# Designing an antibody Fv against CutA

The target is the bacterial divalent-cation tolerance protein CutA: MAEPFVVFVTAGSAEEAERIARALVEDKLAACVNLLAPIQSIYRWEGKVEQSEEVLLVVKTTSEAFEKLRARVIELHGYECPEVVGWSIQRGHGRYLRWIDESVRPTE

The starting Fv, numbered sequentially along each chain: VH: QVQLVQSGAEVKKPGASVKVSCKASGYTFTGYQINWMRQAPGQGLEWMGWIKPRPGIATYADKFQGRVTFTLDTSISTAYMELSRLRSDDTAVYYCARAGSPRSPHILAYWGQGTLVTVSS VL: DVVMTQSPLSLPVTLGQPASISCRSSQSLLSLNMSDQLHWYLQKPGQSPQLLIYLVSKRASGVPDRFSGSGSGTDFTLKISRVEAEDVGVYYCMQSHQFPYTFGQGTKLEIK

Co-folded model of the target and the binder:
């Protein structure tokens, strides 16, 4: 069973977030994507502190699928340097974790 | 100071292709995508799509899919729009534009001066 | 496609008087409680478009505070509290809520 993984992706609009989320699930690179909106993002860019309204995508996937998932996000995303960061799921409900593994097919 | 300078006016016959250039200066070219719009004479603006300099990926409005190609040359900070199989209704001023913020790529703060493309028989 | 409809299409205004331009979208621009993706551009005679207002009500850098925007969902308004000679041109609303991004047909503001 592939290692279950959660990935954070942020997007600058609802349309972009929904488009990325649908593509990841349709391509079997993610089992599920939650969309949390609105979020406020505060960051430094070119020497200044900026603030933007974004959508947070919480992606349930596997570590095996991560690199293809990251590449697909880069392809679809409008940002030059989008956030795509992930963590191993160390504990979970076993049936749910098996469902993630069954839903993600990065080698097809 | 951010600047986008486009190539000069062109006259083309139906069926030909045109390639418009957009040379960027005053910023890190690869940090922002370039959007392309057009404006037919006496009409409003029409969004054609965008291209990200890294890794050179384009997104096209469906209307132009199959006829338009966006490319770029990062060594000279220049983006290109090529429109093929030209028709008379492709006569327009074509604009390139860049966002003012990296996380608002669809909010276009900087525009090129425009390139008139005339398609006539 | 989302159709953006502006009114009026021609707006003659006396110097120093207020002006108001309406923009209506064919479908709601509300989504996920995010700010509506509705922007305003001005194209002065012989020039390229320039950004005036973004996300309904935020002024772009260098835009005087006599310009303001408001609205939500399907109905949006650009207001100029006191028209100056430099405000002449064509005003466009633009939605970036969904592909393809679309502009209104334009409102030509002229000094009478």
């Amino acid at each position: 069973m592939a290692e279950p993984f959660v990935v954070f992706v942020t997007a600058g609009s609802a349309e972009e977030a929904e488009r990325i989320a649908r593509a990841l699930v349709e391509d079997k690179l993610a089992a599920c994507v939650n969309l949390l909106a609105p979020i406020q993002s505060i960051y430094r860019w070119e020497g200044k502190v900026e603030q933007s309204e974004e959508v947070l995508l919480v992606v349930k996937t596997t570590s095996e699928a991560f690199e293809k998932l990251r590449a697909r996000v880069i392809e679809l995303h409008g940002y030059e340097c989008p956030e795509v960061v992930g963590w191993s799921i160390q504990r979970g409900h076993g049936r749910y974790l098996r469902w993630i593994d069954e839903s993600v097919r990065p080698t097809e | 100071q951010v600047q986008l300078v486009q190539s000069g006016a062109e006259v083309k016959k139906p069926g030909a292709s045109v390639k418009v250039s957009c040379k960027a200066s005053g910023y890190t070219f690869t940090g922002y995508q370039i959007n392309w719009m057009r404006q037919a004479p006496g009409q409003g603006l029409e969004w054609m799509g965008w291209i990200k300099p890294r890794p050179g990926i384009a997104t096209y409005a469906d209307k132009f899919q199959g006829r338009v190609t966006f490319t770029l040359d990062t060594s000279i900070s220049t983006a290109y729009m090529e429109l093929s199989r030209l028709r008379s209704d492709d006569t327009a001023v074509y604009y390139c534009a860049r966002a003012g913020s990296p996380r608002s790529p669809h909010i276009l703060a900087y525009w090129g001066q425009g390139t008139l493309v005339t398609v006539s028989s | 496609d989302v159709v953006m409809t502006q009114s009026p299409l021609s707006l003659p205004v006396t110097l120093g008087q207020p002006a108001s331009i309406s923009c209506r979208s064919s479908q709601s621009l509300l989504s996920l409680n995010m700010s509506d993706q509705l922007h305003w551009y001005l194209q002065k005679p012989g020039q390229s478009p320039q950004l005036l207002i973004y996300l309904v009500s935020k002024r772009a850098s260098g835009v005087p505070d006599r310009f303001s925007g408001s609205g939500s969902g399907t109905d949006f308004t650009l207001k100029i509290s006191r028209v100056e000679a430099e405000d002449v041109g064509v005003y466009y609303c633009m939605q970036s809520h969904q592909f393809p991004y679309t502009f209104g047909q334009g409102t030509k503001l002229e000094i009478k």

All structures and changes in binding described here are computed predictions, not measurements.

## Variant 1

With heavy Q33N, heavy R103W and light M34K, the binder is expected to bind far less tightly, so the starting design remains the incumbent. No reliable pose emerges. Originally, heavy R103 forms a salt bridge with target E54, and light M34 lies against target A37, P38 and E53 to V55. Removing that bridge or crowding a lysine into this patch could each be costly.

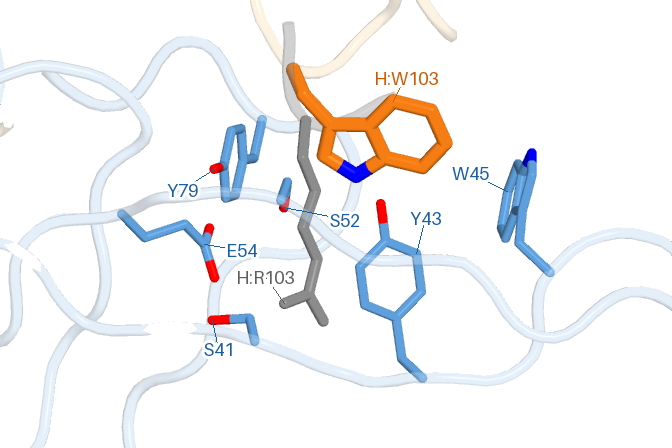
Heavy R103W near target Y43, E54 and Y79, with the old side chain gray, the new one orange and target residues blue. Here and below, any dashes link polar atoms that lie close in one sampled model; the discussion ignores those that don't recur across predictions.

## Variant 2

Given heavy R54A, heavy P55N and light S31L, the binder is predicted to bind more readily, and this variant becomes the incumbent. In CDR-L1, light L31 packs against target A14 and E18, which serine only grazed; leucine offers this helix more nonpolar surface. In CDR-H2, heavy A54 gains a backbone hydrogen bond to target E80, while heavy N55 largely gives up packing against target I74. Credit cannot be divided among the changes.

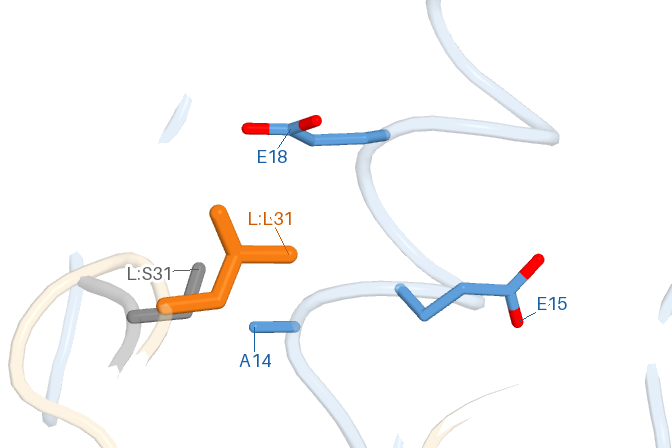
Light S31L beside target A14, E15 and E18.

## Variant 3

Against the incumbent, the variant with heavy S104Q, heavy H106Y, heavy L108I and light N33G wins on predicted affinity, and all its changes carry forward. Previously idle CDR-H3 positions now reach CutA. Heavy Q104 hydrogen-bonds to the backbone of target G12. Heavy Y106 packs against target G12, S13 and E16 and hydrogen-bonds to each. Longer polar side chains plausibly suit this exposed backbone, although no change is tested alone. Heavy I108 and light G33 make little or no contact.

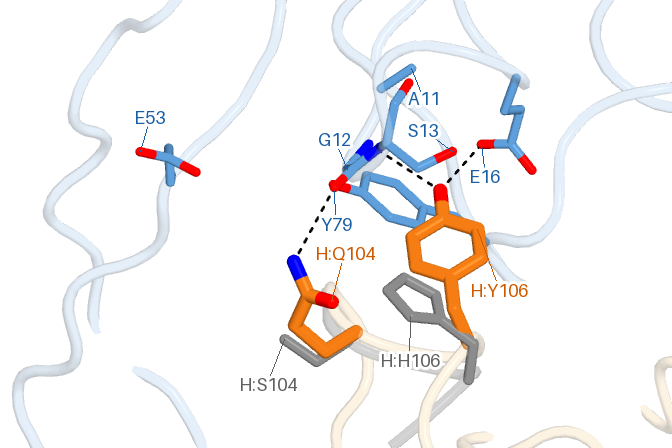
Heavy H106Y and heavy S104Q near target G12, S13 and E16.

## Variant 4

With heavy P105L, light L31Y, light M34N and light Q37L in place, modelled binding is far worse, and the incumbent stays. The complex cannot be placed with confidence. The changes replace heavy P105, which rests on target G78 and Y79, along with light L31 and M34, which both touch target A14. Disturbed packing in either loop could be responsible.

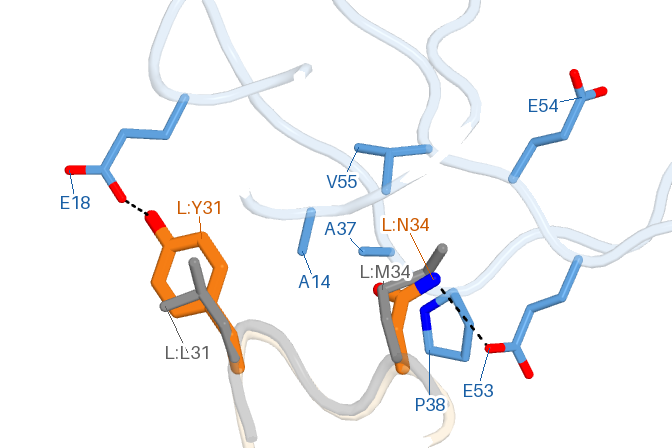
Light M34N and light L31Y near target A14, E18, P38 and V55.

## Variant 5

Heavy Q104M, light L31S and light G33F render the binder far less potent in predicted binding, and none is kept. Heavy M104 lacks glutamine's amide and loses the hydrogen bond to target G12, while heavy Y106 also sheds contacts. Light S31 gives up the packing against target A14, E15 and E18, and light F33 only skims the surface.

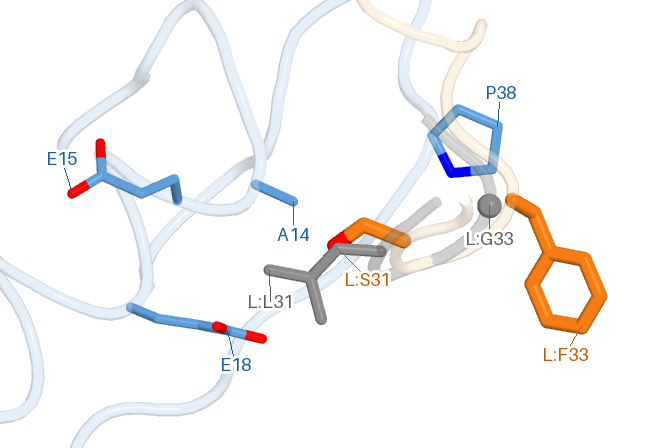
Light L31S and light G33F with target A14, E15, E18 and P38.

## Variant 6

With heavy Q33G, heavy P53F, heavy Y106L and light M34Y, the binder is expected to bind much less tightly, so the incumbent holds. Without a dependable pose, only the old contacts offer clues. In the incumbent, heavy Q33 hydrogen-bonds to the backbone of target G78. Neither glycine nor leucine has a polar side chain to stand in for heavy Q33 or Y106, and a rigid ring may fit poorly where flexible light M34 sits.

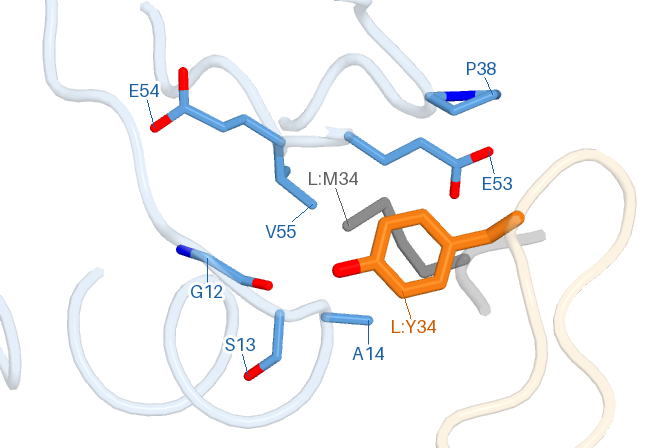
Light M34Y among target A14, P38, E53 and V55.

## Variant 7

Carrying heavy Q33N, heavy K52T and light G33K, the binder is predicted to bind less readily, and the changes are dropped. Heavy N33 preserves the bond to target G78, and light K33 scarcely meets CutA. The clearest loss is at heavy K52, whose long side chain reaches the backbone of target I74 and H77 at a helix end. Threonine, probably too short, retains only the packing against target E80.

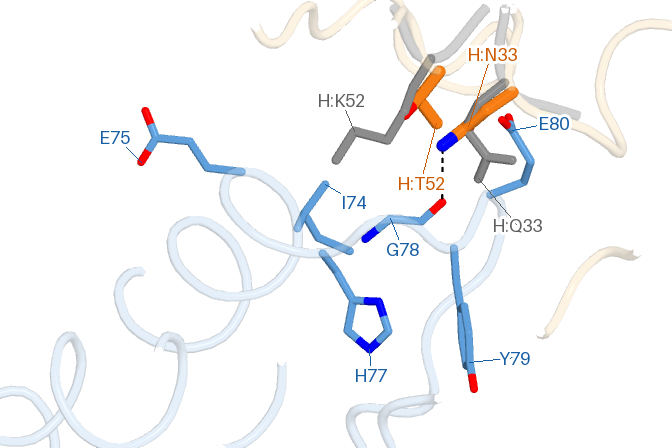
Heavy K52T and heavy Q33N near target I74, H77, G78 and E80.

## Variant 8

Against the incumbent, the variant with heavy Q33L, heavy N55P and heavy Q104M loses heavily on predicted affinity and is set aside. Replacing the glutamines with nonpolar residues removes their hydrogen bonds to target G78 and G12, and heavy Y32 loses its hold on target W45. Heavy P55 restores packing against target I74, and heavy K52 gains a bond to the backbone of target Y79, but these apparently do not compensate.

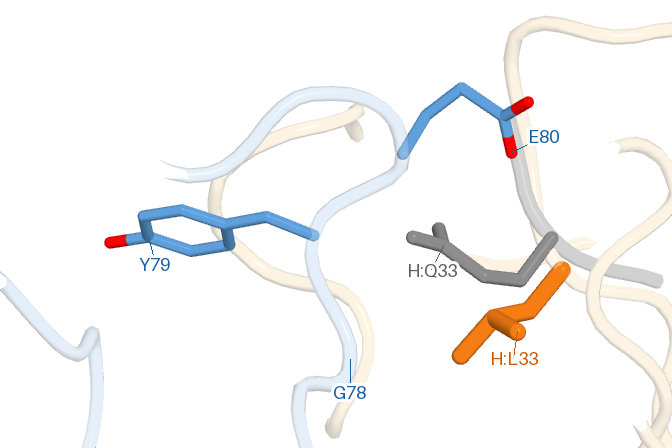
Heavy Q33L beside target G78, Y79 and E80.

## Variant 9

With heavy G31R, heavy P53D and heavy Q104F in place, computed binding is worse, leaving the incumbent unchanged. Heavy R31 gains packing against target W45, and heavy F104 trades a hydrogen bond for packing against target G12, S52 and E54. However, heavy D53 makes no lasting contact, and heavy A54 lets go of target E80. Repulsion between the new aspartate and that glutamate is one possible cause.

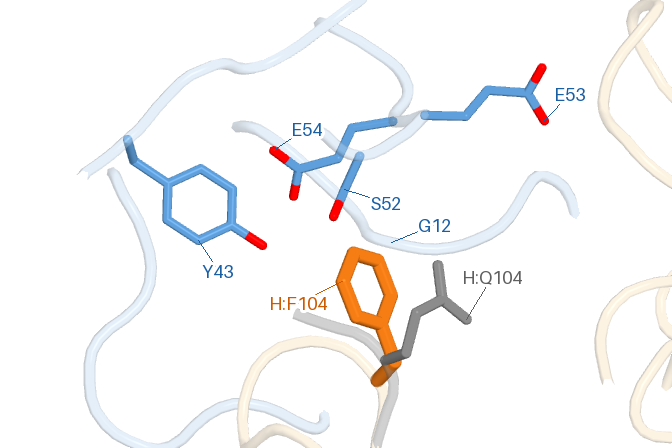
Heavy Q104F near target G12, S52 and E54.

## Variant 10

Heavy Q33L, heavy Y106H and light G33F render predicted binding weaker, and none carries forward. Heavy H106 still hydrogen-bonds to target S13 and E16, but both it and heavy Q104 lose their bonds to target G12. Heavy L33 again forfeits the bond to target G78, while light F33 adds little. The result suggests that bonds to these glycine backbones matter.

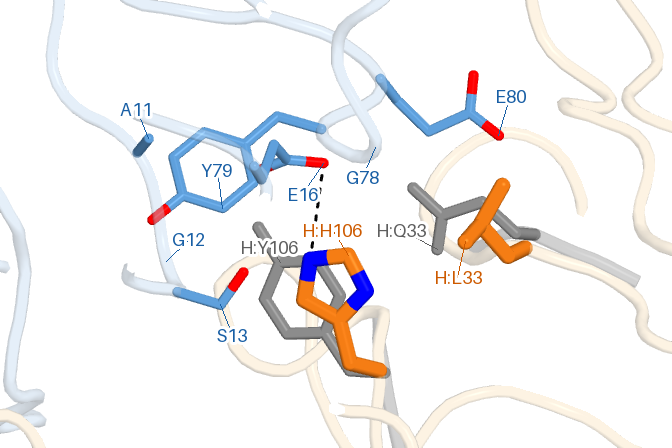
Heavy Y106H and heavy Q33L with target G12, S13, E16 and G78.

## Variant 11

With heavy P102V, light G33F and light H97Y, the binder is expected to bind far less tightly, and the incumbent stands. Heavy V102 still packs against target W45, light F33 stays marginal, and light Y97 gains packing against target E15, so the changed residues' contacts do not explain the drop. Elsewhere, heavy I57, light L31 and light F99 lose target I74, E15 and R19 respectively, perhaps reflecting a shifted fit.

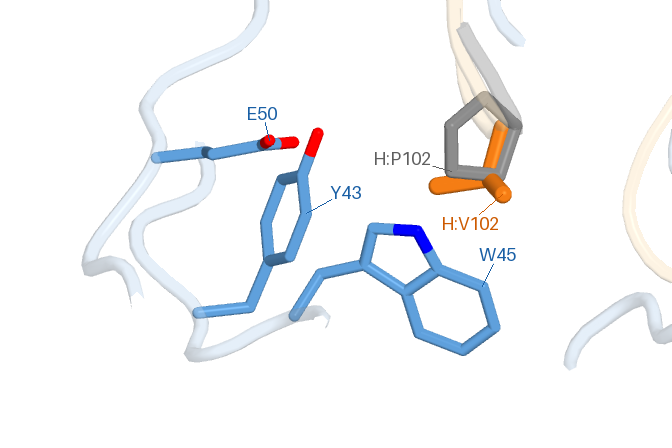
Heavy P102V beside target Y43 and W45.

## Variant 12

Given heavy Y32R, heavy Y106F, light L32F and light F99Y, the binder is predicted to bind less readily, and the variant is discarded. Heavy F106 keeps tyrosine's packing but none of its hydrogen bonds, which points to a role for the hydroxyl. Heavy R32 exchanges hydrogen bonds for a salt bridge with target E46. Light F32 leaves target V55 for E18, which light L31 loses, while light Y99 keeps target R19.

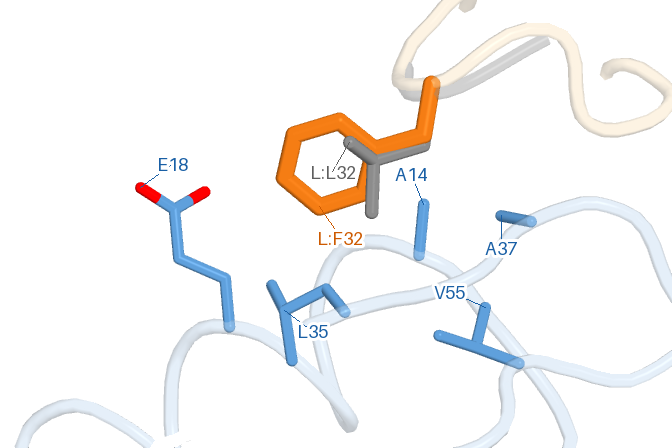
Light L32F among target A14, E18, L35 and V55.

## Variant 13

Against the incumbent, the variant with heavy Y32I, heavy Q33L, light L32D and light M34V loses by a wide margin on predicted affinity and is not retained. Its pose is uncertain. Light L32 normally sits against nonpolar target A14, L35 and V55, where aspartate would probably be costly to bury. Valine also lacks the reach of light M34, and both heavy changes remove hydrogen-bonding groups.

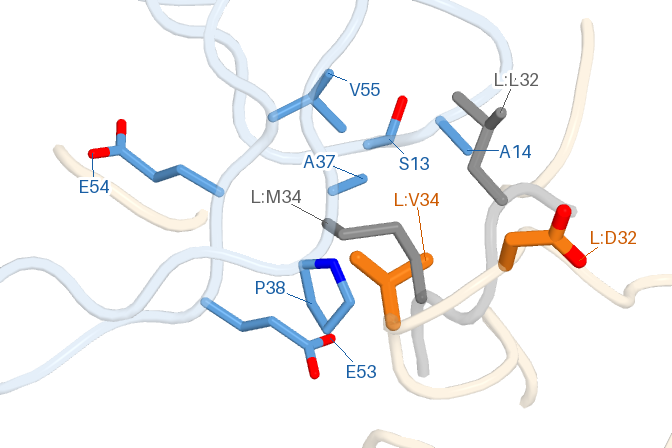
Light M34V and light L32D, laid onto the incumbent's pose, near target A14, A37, P38 and V55.

## Variant 14

With heavy Q33F, light L32F, light G33F and light Q37I in place, modelled binding is much worse, so the incumbent remains. No trustworthy pose is available to explain why. Phenylalanine cannot reproduce the side-chain hydrogen bonding of heavy Q33, and adjacent aromatic rings may crowd CDR-L1 or alter its shape.

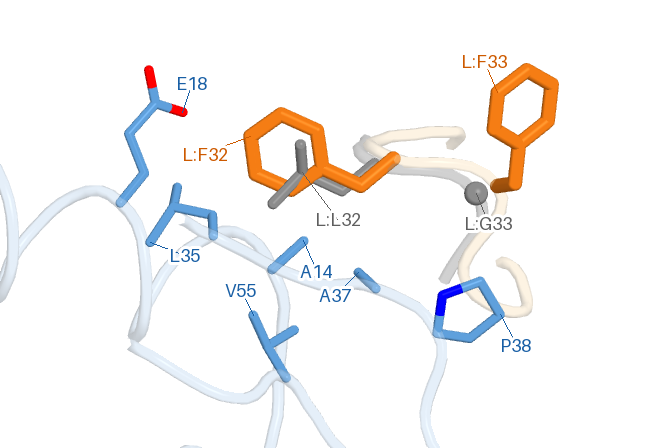
Light L32F and light G33F near target A14, L35, P38 and V55.

## Variant 15

Heavy Q33V, heavy A54Y and light M34Y render the binder far less potent in computed binding, and all are dropped. Again the pose is unresolved. Heavy V33 has no amide to offer target G78, and the tyrosines may be too bulky to replace heavy A54 beside target E80 or light M34 beside target P38 and V55.

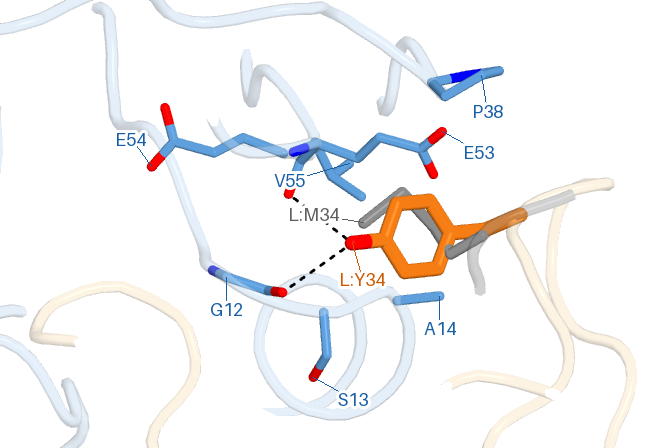
Light M34Y beside target A14, P38, E54 and V55.

## Variant 16

With heavy T30N, heavy I57Y, heavy R103W and heavy Y106V, the binder is expected to bind much less tightly, and the incumbent is kept. Heavy W103 packs against target Y43, W45 and Y79 but loses the salt bridge to target E54. Heavy V106 has no stable contact, and heavy Q104 loses target G12. Heavy N30 remains peripheral, while heavy Y57 adds target E75. Extra aromatic packing seems unable to offset the losses.

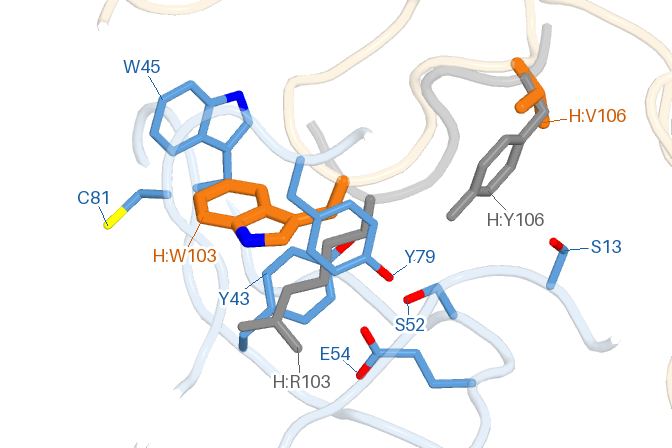
Heavy R103W and heavy Y106V with target S13, Y43, W45, E54 and Y79.

## What CutA wants from a binder

The best design is variant 3, which combines heavy R54A, P55N, S104Q, H106Y and L108I with light S31L and N33G. It is predicted to bind far better than the start, with moderate confidence in its interface.

Its sequence: VH: QVQLVQSGAEVKKPGASVKVSCKASGYTFTGYQINWMRQAPGQGLEWMGWIKPANGIATYADKFQGRVTFTLDTSISTAYMELSRLRSDDTAVYYCARAGSPRQPYIIAYWGQGTLVTVSS VL: DVVMTQSPLSLPVTLGQPASISCRSSQSLLLLGMSDQLHWYLQKPGQSPQLLIYLVSKRASGVPDRFSGSGSGTDFTLKISRVEAEDVGVYYCMQSHQFPYTFGQGTKLEIK

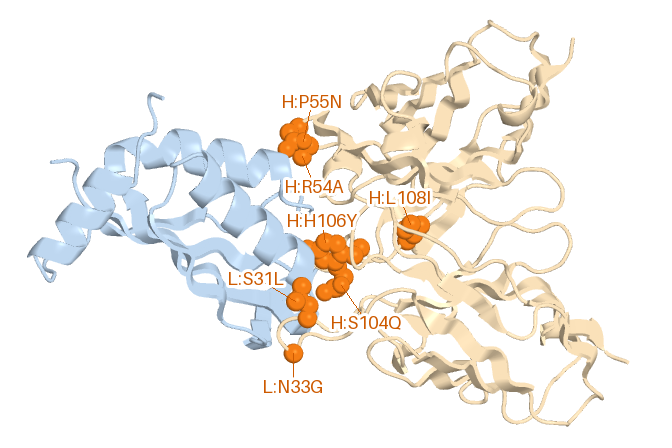
The final complex, with CutA pale blue, the binder pale orange and side chains that differ from the start as orange spheres.

In the heavy chain, the predictions favor polar side chains that reach CutA's backbone: heavy Q104 and Y106 at target G12 and S13, and heavy Q33 and K52 around target I74 to G78. They also favor heavy R103, which pairs a positive charge for target E54 with packing against target Y43 and Y79. Heavy Y32 and P102 cover target W45, heavy W50 and P105 cover target G78, and small heavy A54 sits by target E80.

In the light chain, they favor nonpolar, nonaromatic side chains at light L31, L32 and M34, gathered around target A14. Every variant replacing light M34 lacks a reliable pose, although here, as everywhere, changes come in groups and single-position preferences are inferred.

The predictions argue against removing the heavy chain's hydrogen-bonding groups, trading its salt bridge for aromatic bulk, or putting charges or large rings at light positions 31 to 34.